# Minibinder design against a Bacillales BclA C-terminal domain

The chemical problem at this site was how to grip a surface made mostly of loops, where prolines, glycines and a few aliphatic side chains lay among polar and charged groups. Covering nonpolar patches is generally favorable, but any polar group shut away from water needs a new partner. The target was a BclA C-terminal domain-containing protein from Bacillales, and the sequence used may be just one domain of it.

Target sequence: MFKPAYGYVTLVGSNPIGVKSGANIKFNRNGPLKHIGFTPPSDTLIIPESGDYKIEFILLIDGPASSSVYGLILNNSLVPGQLTNYGIQRLVDGASLMLTGQAIIHIPKHSTLQLRNIGSTTDVLLPILNGHKVNAASLTIEKLS

Starting binder: DYDDYDDDDSEYAKFDPEKAKRALELVLDEFDDGKISKEELKRFVPYFMRLMERMKRESEEAERRQQ

Here is the predicted structure of the unmutated complex.
Amino acid sequence: MFKPAYGYVTLVGSNPIGVKSGANIKFNRNGPLKHIGFTPPSDTLIIPESGDYKIEFILLIDGPASSSVYGLILNNSLVPGQLTNYGIQRLVDGASLMLTGQAIIHIPKHSTLQLRNIGSTTDVLLPILNGHKVNAASLTIEKLS
Amino acid sequence: DYDDYDDDDSEYAKFDPEKAKRALELVLDEFDDGKISKEELKRFVPYFMRLMERMKRESEEAERRQQ
């Protein structure tokens, strides 16, 4: 019997947010959650049910000219056997760029999931752009099977 | 390492220079740890000062739009 599972988590605020190399994105708000564990603020989603999941993530990244790379972390490591790393390259200091990623991955029961800065430098996430509050980061997850 | 995280999630939250400076502190820590070069730090600081001015303006505009 198929049980639906889904989640939507975001990072909002009014200040730029630093994310060190090796640090996870810490989400501070959620939308609907079903059979996905999350208590804000947290950097971790709990996935009780095994299955194939669609995951999408979006970050609004600023900084000096540099590159940024983020990846999905499943049970404390990069997803085995599947590349889920995504990147951007900023050529001009202070250009706000959107890093997006997506994957369909198998998740074992009782797993943890994080989104991690696997690049080499600290990134700056922005929760405001052009005078509007925006999501500095977001992630959605949906069980497909 | 501790989580140096902005826990401001209120719809009434405002730009706070002390909280905003946390991102600079992270980069200074990386320099002290030898993870970034002196040239990278020298590039980050002027960028960050401009970002602080931009964020102040953008936050004030966002507040006006909420009224």
């Amino acid at each position: 019997m198929f049980k639906p599972a889904y989640g939507y988590v975001t990072l909002v605020g009014s200040n730029p947010i630093g994310v060190k190399s090796g640090a996870n994105i810490k989400f501070n708000r959620n939308g609907p959650l079903k059979h996905i564990g999350f208590t804000p603020p947290s950097d971790t989603l709990i996935i009780p049910e095994s299955g194939d999941y669609k995951i999408e993530f979006i970050l609004l990244i600023d900084g000096p000219a540099s590159s940024s790379v983020y990846g999905l972390i499943l049970n404390n490591s990069l997803v085995p056997g599947q590349l889920t790393n995504y990147g951007i390259q900023r050529l001009v200091d202070g250009a706000s760029l959107m890093l997006t990623g997506q994957a369909i991955i198998h998740i074992p029961k009782h797993s943890t999931l994080q989104l991690r800065n696997i690049g080499s430098t600290t990134d700056v996430l922005l929760p405001i752009l052009n005078g509007h509050k925006v999501n500095a980061a977001s992630l959605t997850i949906e069980k497909l099977s | 390492d501790y989580d140096d995280y902005d826990d401001d999630d209120s719809e009434y939250a405002k730009f706070d220079p002390e909280k905003a400076k946390r991102a600079l502190e992270l980069v200074l820590d990386e320099f002290d740890d030898g993870k970034i070069s002196k040239e990278e730090l020298k590039r980050f600081v002027p960028y960050f000062m401009r970002l602080m001015e931009r964020m102040k303006r953008e936050s004030e505009e966002a507040e006006r739009r909420q009224q």

The 67-residue binder met the target with an acidic N-terminal loop and two helices. Each step made one edit to the current lead, the highest-ranking design up to that point. All structures were predicted and all outcomes computed from their interfaces, so nothing here was measured.

Step 1. E30M ranked lower than the starting design, which remained the current lead. Glu30, in the binder's first helix, had formed a hydrogen bond with target Thr122. The methionine variant could not be placed on the target with confidence, so its contacts were unknown. Methionine is a poor hydrogen-bond partner, and losing that polar link was a plausible but unconfirmed cause.

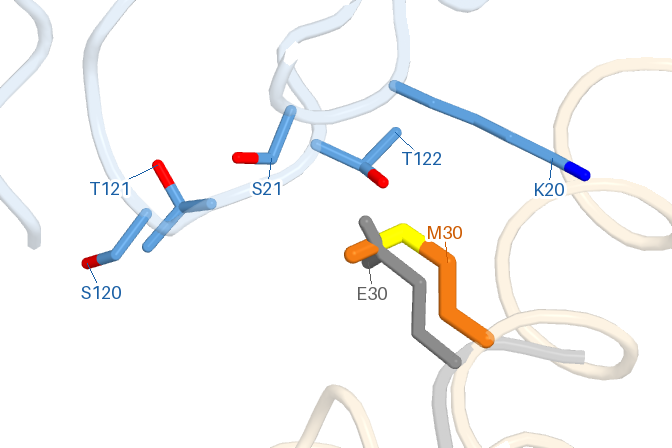
The E30M edit near target Lys20, Thr121 and Thr122, with the old side chain in gray, the new one in orange and target residues in blue. Only one of the repeated predictions is pictured each time, with dashes for its possible hydrogen bonds; the description keeps to bonds found in a majority of the models.

Step 2. Y47W ranked higher and became the current lead. In the second helix, Tyr47 had lain against target Asp62, Gly63, Pro64 and Gly94, with hydrogen bonds to Asp62 and the Gly63 backbone. Tryptophan gave up those bonds but covered the same residues and reached Val124 as well. Its broader ring probably suited a patch where glycines left backbone exposed beside proline and valine. Elsewhere, binder Arg50 lost its salt bridge to target Asp93, while binder Glu11 gained one to target Arg29 amid other new N-terminal contacts, so the benefit may not have been wholly local.

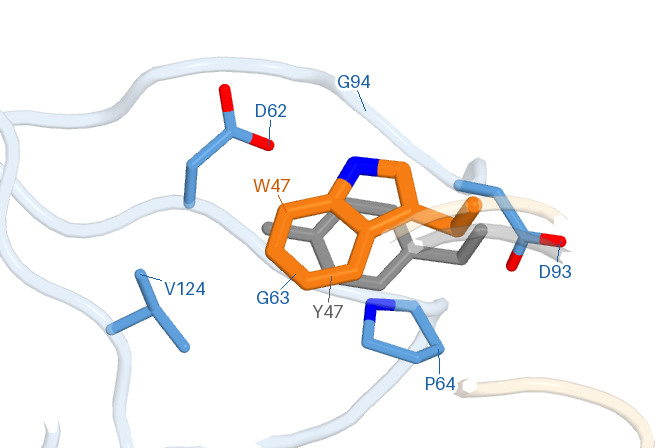
Y47W with target Asp62, Gly63, Pro64, Gly94 and Val124.

Step 3. D7Y left the ranking about the same and was not kept. Asp7, in the binder's N-terminal loop, had rested against target Pro41. Tyrosine instead met Leu11, Ile17 and Lys26 and formed a hydrogen bond with the Lys26 backbone. These contacts looked suitable for an aromatic ring, and they did not explain the lack of gain.

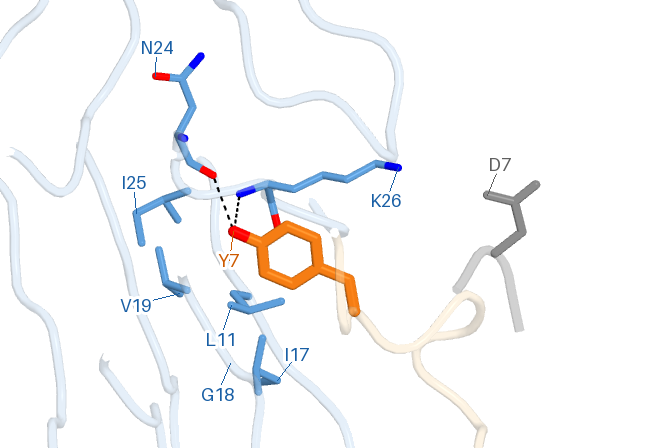
D7Y with target Leu11, Ile17 and Lys26, the old binder superimposed on the new pose.

Step 4. With S10G, the design ranked about level with the current lead, and serine stayed. In the same binder loop, Ser10 had only grazed target Val12 and Gly13. Glycine brushed these along with Asn28, Arg29 and Lys133, but engaged none firmly. The serine hydroxyl apparently contributed little.

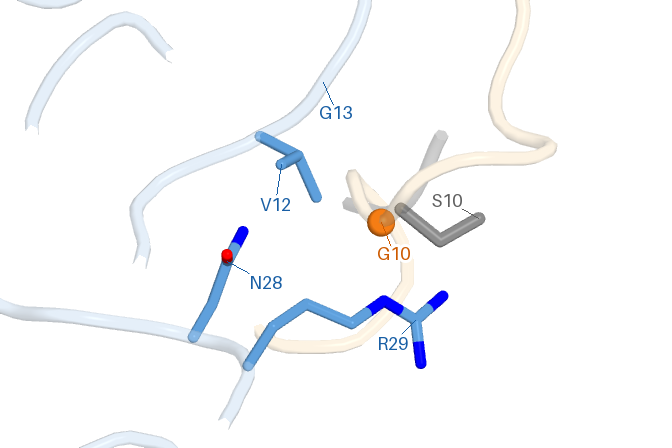
S10G near target Val12, Gly13, Asn28 and Arg29.

Step 5. R54L ranked lower and was dropped. Arg54, in the second helix, had formed a salt bridge with target Asp62, whereas the shorter, uncharged leucine found no lasting contact. The binder shifted, its N-terminal loop making some new contacts and losing others, including the bridge from Glu11 to target Arg29. The arginine's charge pairing probably helped hold the helix in position.

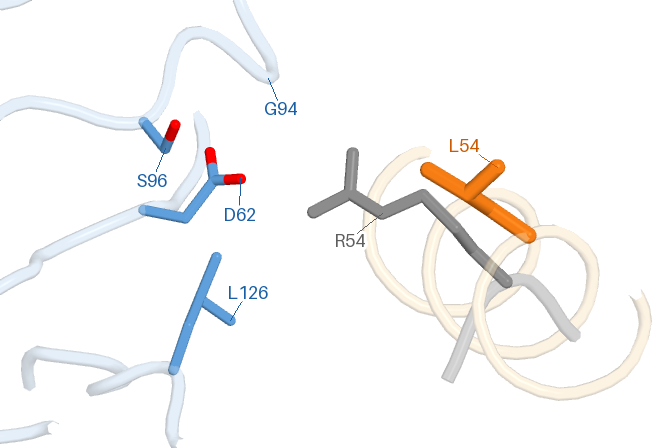
R54L with target Asp62, Gly94, Ser96 and Leu126.

Step 6. A23P produced a higher-ranking design, which took over as the current lead. Ala23, in the first helix, had made only glancing contact with target Ile17, Gly18 and Val124. Proline fitted closely against Pro16, Ile17 and Gly18. It often disrupts helices because it lacks a backbone NH, but near the start of a helix that cost can be small. Here its compact ring seemed to fill a space that alanine had left partly empty.

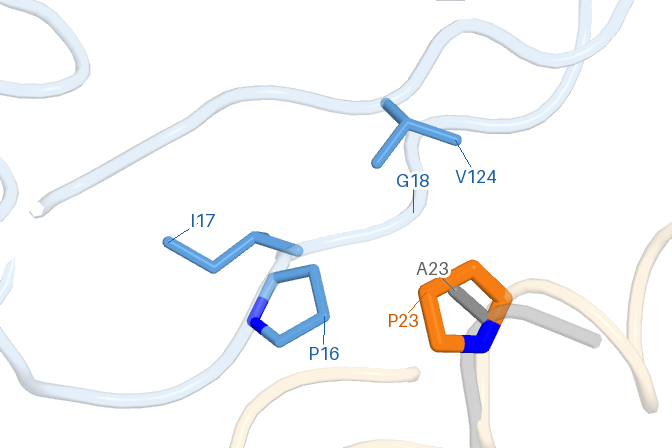
A23P with target Pro16, Ile17, Gly18 and Val124.

Step 7. S10L made no appreciable difference to the ranking and was set aside. Serine had skimmed target Val12, Gly13 and Asn28, and leucine had no consistent partner at all, although binder Glu30 newly touched target Lys20. Together with the glycine result, this suggested that side-chain size mattered little at this loop position.

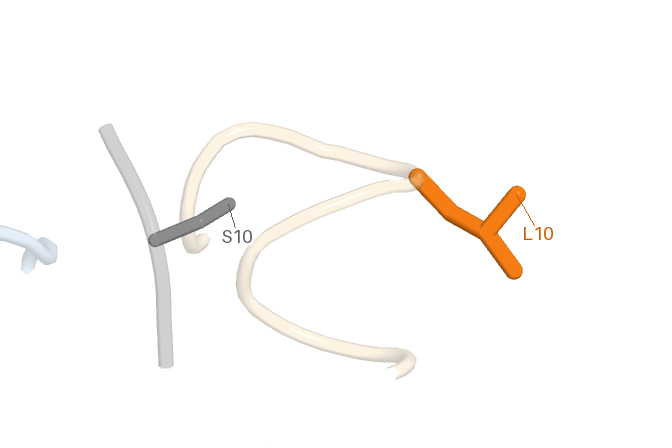
S10L, with the old binder superimposed on the new pose and no target residue near enough to draw.

Step 8. The F44V variant ranked lower, so phenylalanine was retained. From the second helix, Phe44 had spanned target Pro64 and Val124, but valine reached only Pro64. Neighboring contacts were rearranged: binder Phe48 moved from target Pro16 to Pro64, and binder Leu26 lost target Lys20. A large side chain was probably needed to cover this nonpolar patch, and valine's weak preference for helices may have added to the cost.

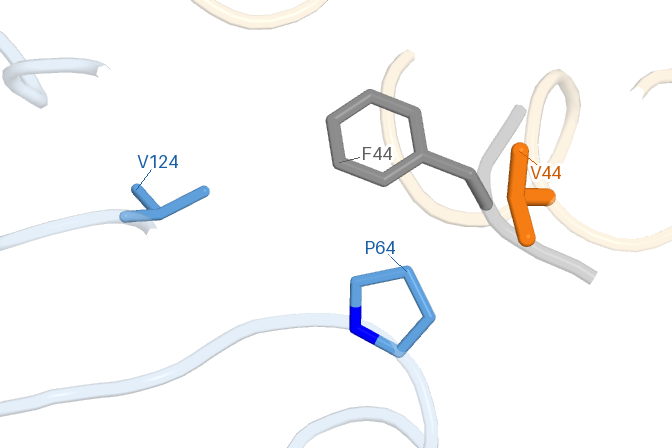
F44V with target Pro64 and Val124.

Step 9. P23L ranked far lower, and the current lead kept its proline. The close fit against target Pro16, Ile17 and Gly18 disappeared, with leucine touching only Val124. The binder moved, separating its Ala20, Val27 and Phe44 from target Pro16, Thr122 and Val124, respectively. New contacts between its N-terminal loop and target Ile128, His132 and Lys133 did not make up for this. Since alanine had been tolerated and proline favored, leucine was probably too bulky for the space.

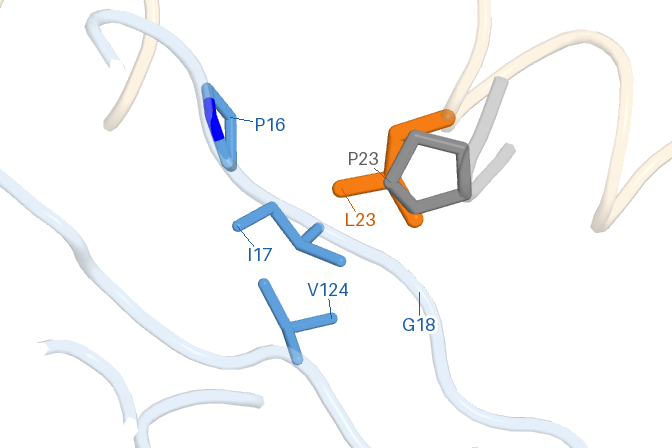
P23L with target Pro16, Ile17, Gly18 and Val124.

Step 10. After D4I the ranking was essentially unchanged, and the edit was not adopted. Asp4, near the binder's N-terminus, had been at the margin of target Gly18, and isoleucine made no persistent contact. Small changes elsewhere, such as a hydrogen bond from binder Asp9 to the target Ser14 backbone, brought no net gain. The added hydrophobic group appeared to have nothing to cover.

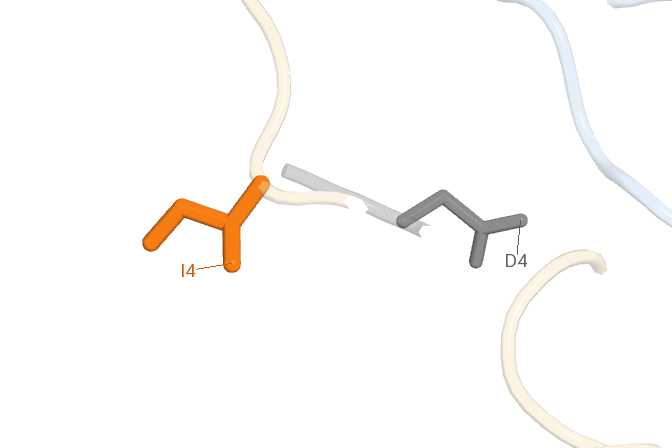
D4I, with the old binder overlaid on the new pose and no target residue within drawing range.

Step 11. E30D ranked higher and was carried forward as the current lead. Aspartate kept the hydrogen bond that glutamate had made to target Thr122, and added one to that residue's backbone and a salt bridge to target Lys20. The charge was unchanged, so the shorter side chain probably placed the carboxylate better between these partners. The gain came even though binder Lys35 now lay near the similarly charged Lys20. Binder Arg43 also settled against target Asp93.

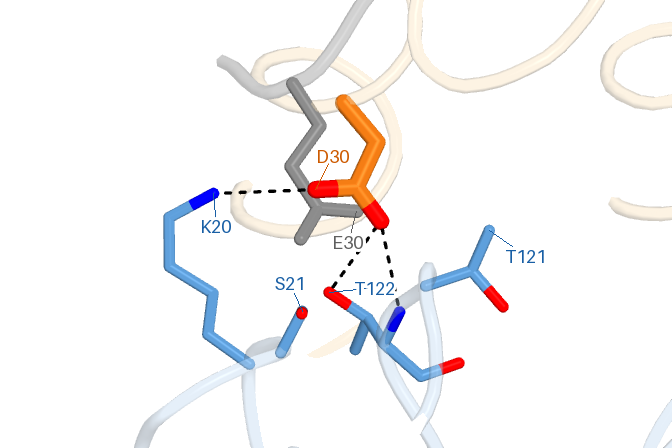
E30D with target Lys20, Ser21, Thr121 and Thr122.

Step 12. D30Q ranked lower, leaving aspartate in place. Glutamine still formed a hydrogen bond with target Thr122 but lost the backbone bond and the salt bridge to Lys20. Binder Leu26 also parted from Thr122, while Lys35 was no longer close to Lys20. Glutamine is both longer and neutral, and the results with glutamate and methionine supported the inference that this position did best with a short reach and a negative charge.

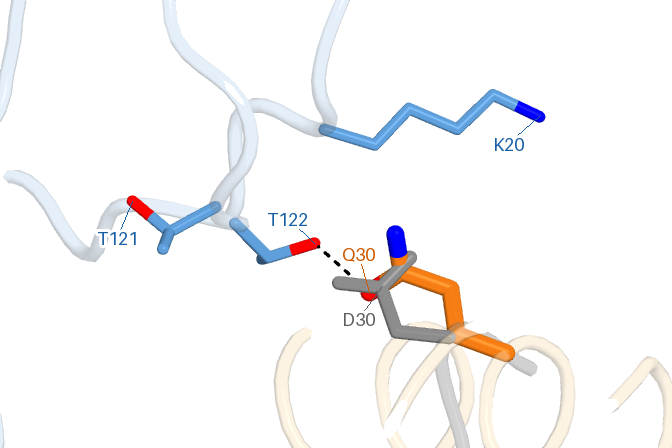
D30Q with target Lys20, Thr121 and Thr122.

Step 13. A lower ranking followed M55E, which was discarded. Met55, in the second helix, had nestled among target Asn15, Pro16, Pro127 and Ile128, and glutamate retained only Pro16. Binder Ala20 and Phe48 also lost Pro16, and binder Glu58 lost its hydrogen bond to the target Gly131 backbone. Methionine's flexible, nonpolar chain probably suited this largely hydrophobic patch, where a carboxylate would have to shed water without a compensating charge.

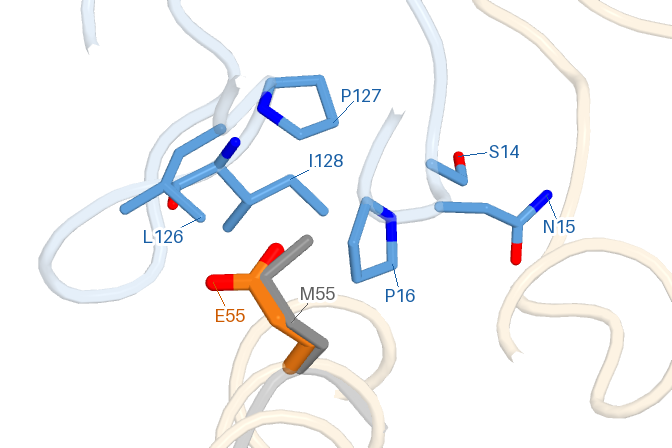
M55E with target Asn15, Pro16, Pro127 and Ile128.

Step 14. E11Y ranked about the same as the current lead and did not replace it. Glu11, in the N-terminal loop, had contacted target Val12 and formed a salt bridge with Arg29. Tyrosine lay against Arg29, and its backbone formed a hydrogen bond with target Lys133. Either the old and new interactions roughly balanced, or neither mattered much.

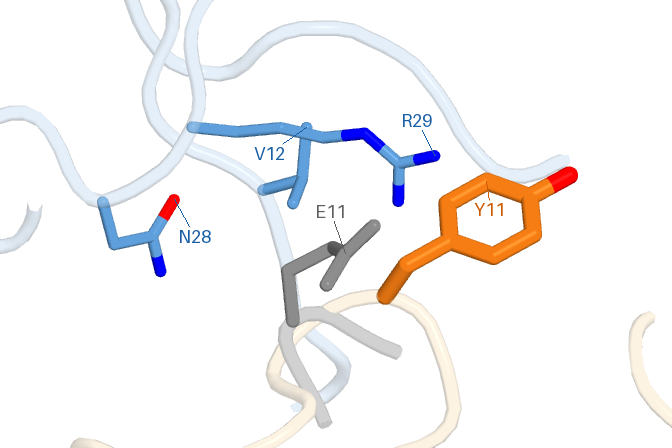
E11Y with target Val12, Asn28 and Arg29.

Step 15. K35R moved the ranking neither clearly higher nor lower, and lysine stayed. Lys35, in the loop between the binder's helices, had sat near the positive charge of target Lys20. Arginine avoided that approach and only brushed target Thr121, while binder Arg43 lost some close contact with target Asp93. Any repulsion between the lysines was probably mild, perhaps offset by binder Asp30.

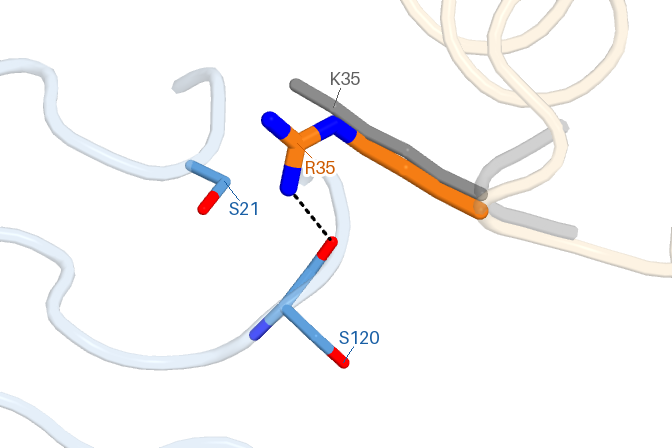
K35R near target Ser21 and Ser120.

Step 16. R43K gave a similar ranking and was not taken up. Arg43, in the second helix, had both leaned against target Asp93 and formed a salt bridge with it. Lysine preserved the bridge without the additional contact, suggesting that either positive side chain could serve.

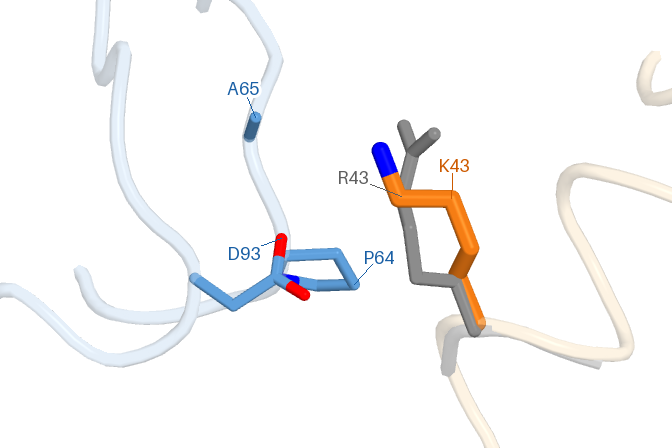
R43K with target Pro64, Ala65 and Asp93.

The best design overall combined Y47W, A23P and E30D. It ranked far higher than the starting design and had a confidently predicted interface, although whether it really binds remained unknown.

Final binder: DYDDYDDDDSEYAKFDPEKAKRPLELVLDDFDDGKISKEELKRFVPWFMRLMERMKRESEEAERRQQ

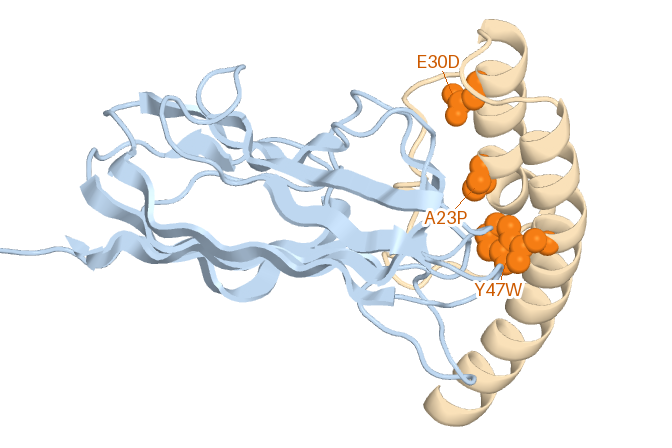
The whole final complex, with the target in pale blue, the binder in pale orange and the side chains that differ from the start as orange spheres.

Against this target, the predictions favored a closely fitted nonpolar core carried by the binder's two helices. That meant large aromatics at binder positions 44 and 47 over target Pro64 and Val124, a compact proline at 23 against target Pro16 through Gly18, and a hydrophobic side chain such as methionine at 55 beside target Pro127 and Ile128. Binder Leu26, Val27, Phe48 and Leu51 also contacted the target but were never varied.

Around that core, the predictions favored a short acid at binder position 30 for target Lys20 and Thr122, and arginine at 54 for target Asp62. Either arginine or lysine at 43 could pair with target Asp93. The changes to avoid were extra bulk at 23, a small side chain at 44, an acid at 55 and loss of charge at 30 or 54. Edits at loop positions 4, 7, 10, 11 and 35 offered no predicted advantage, even when they made new contacts.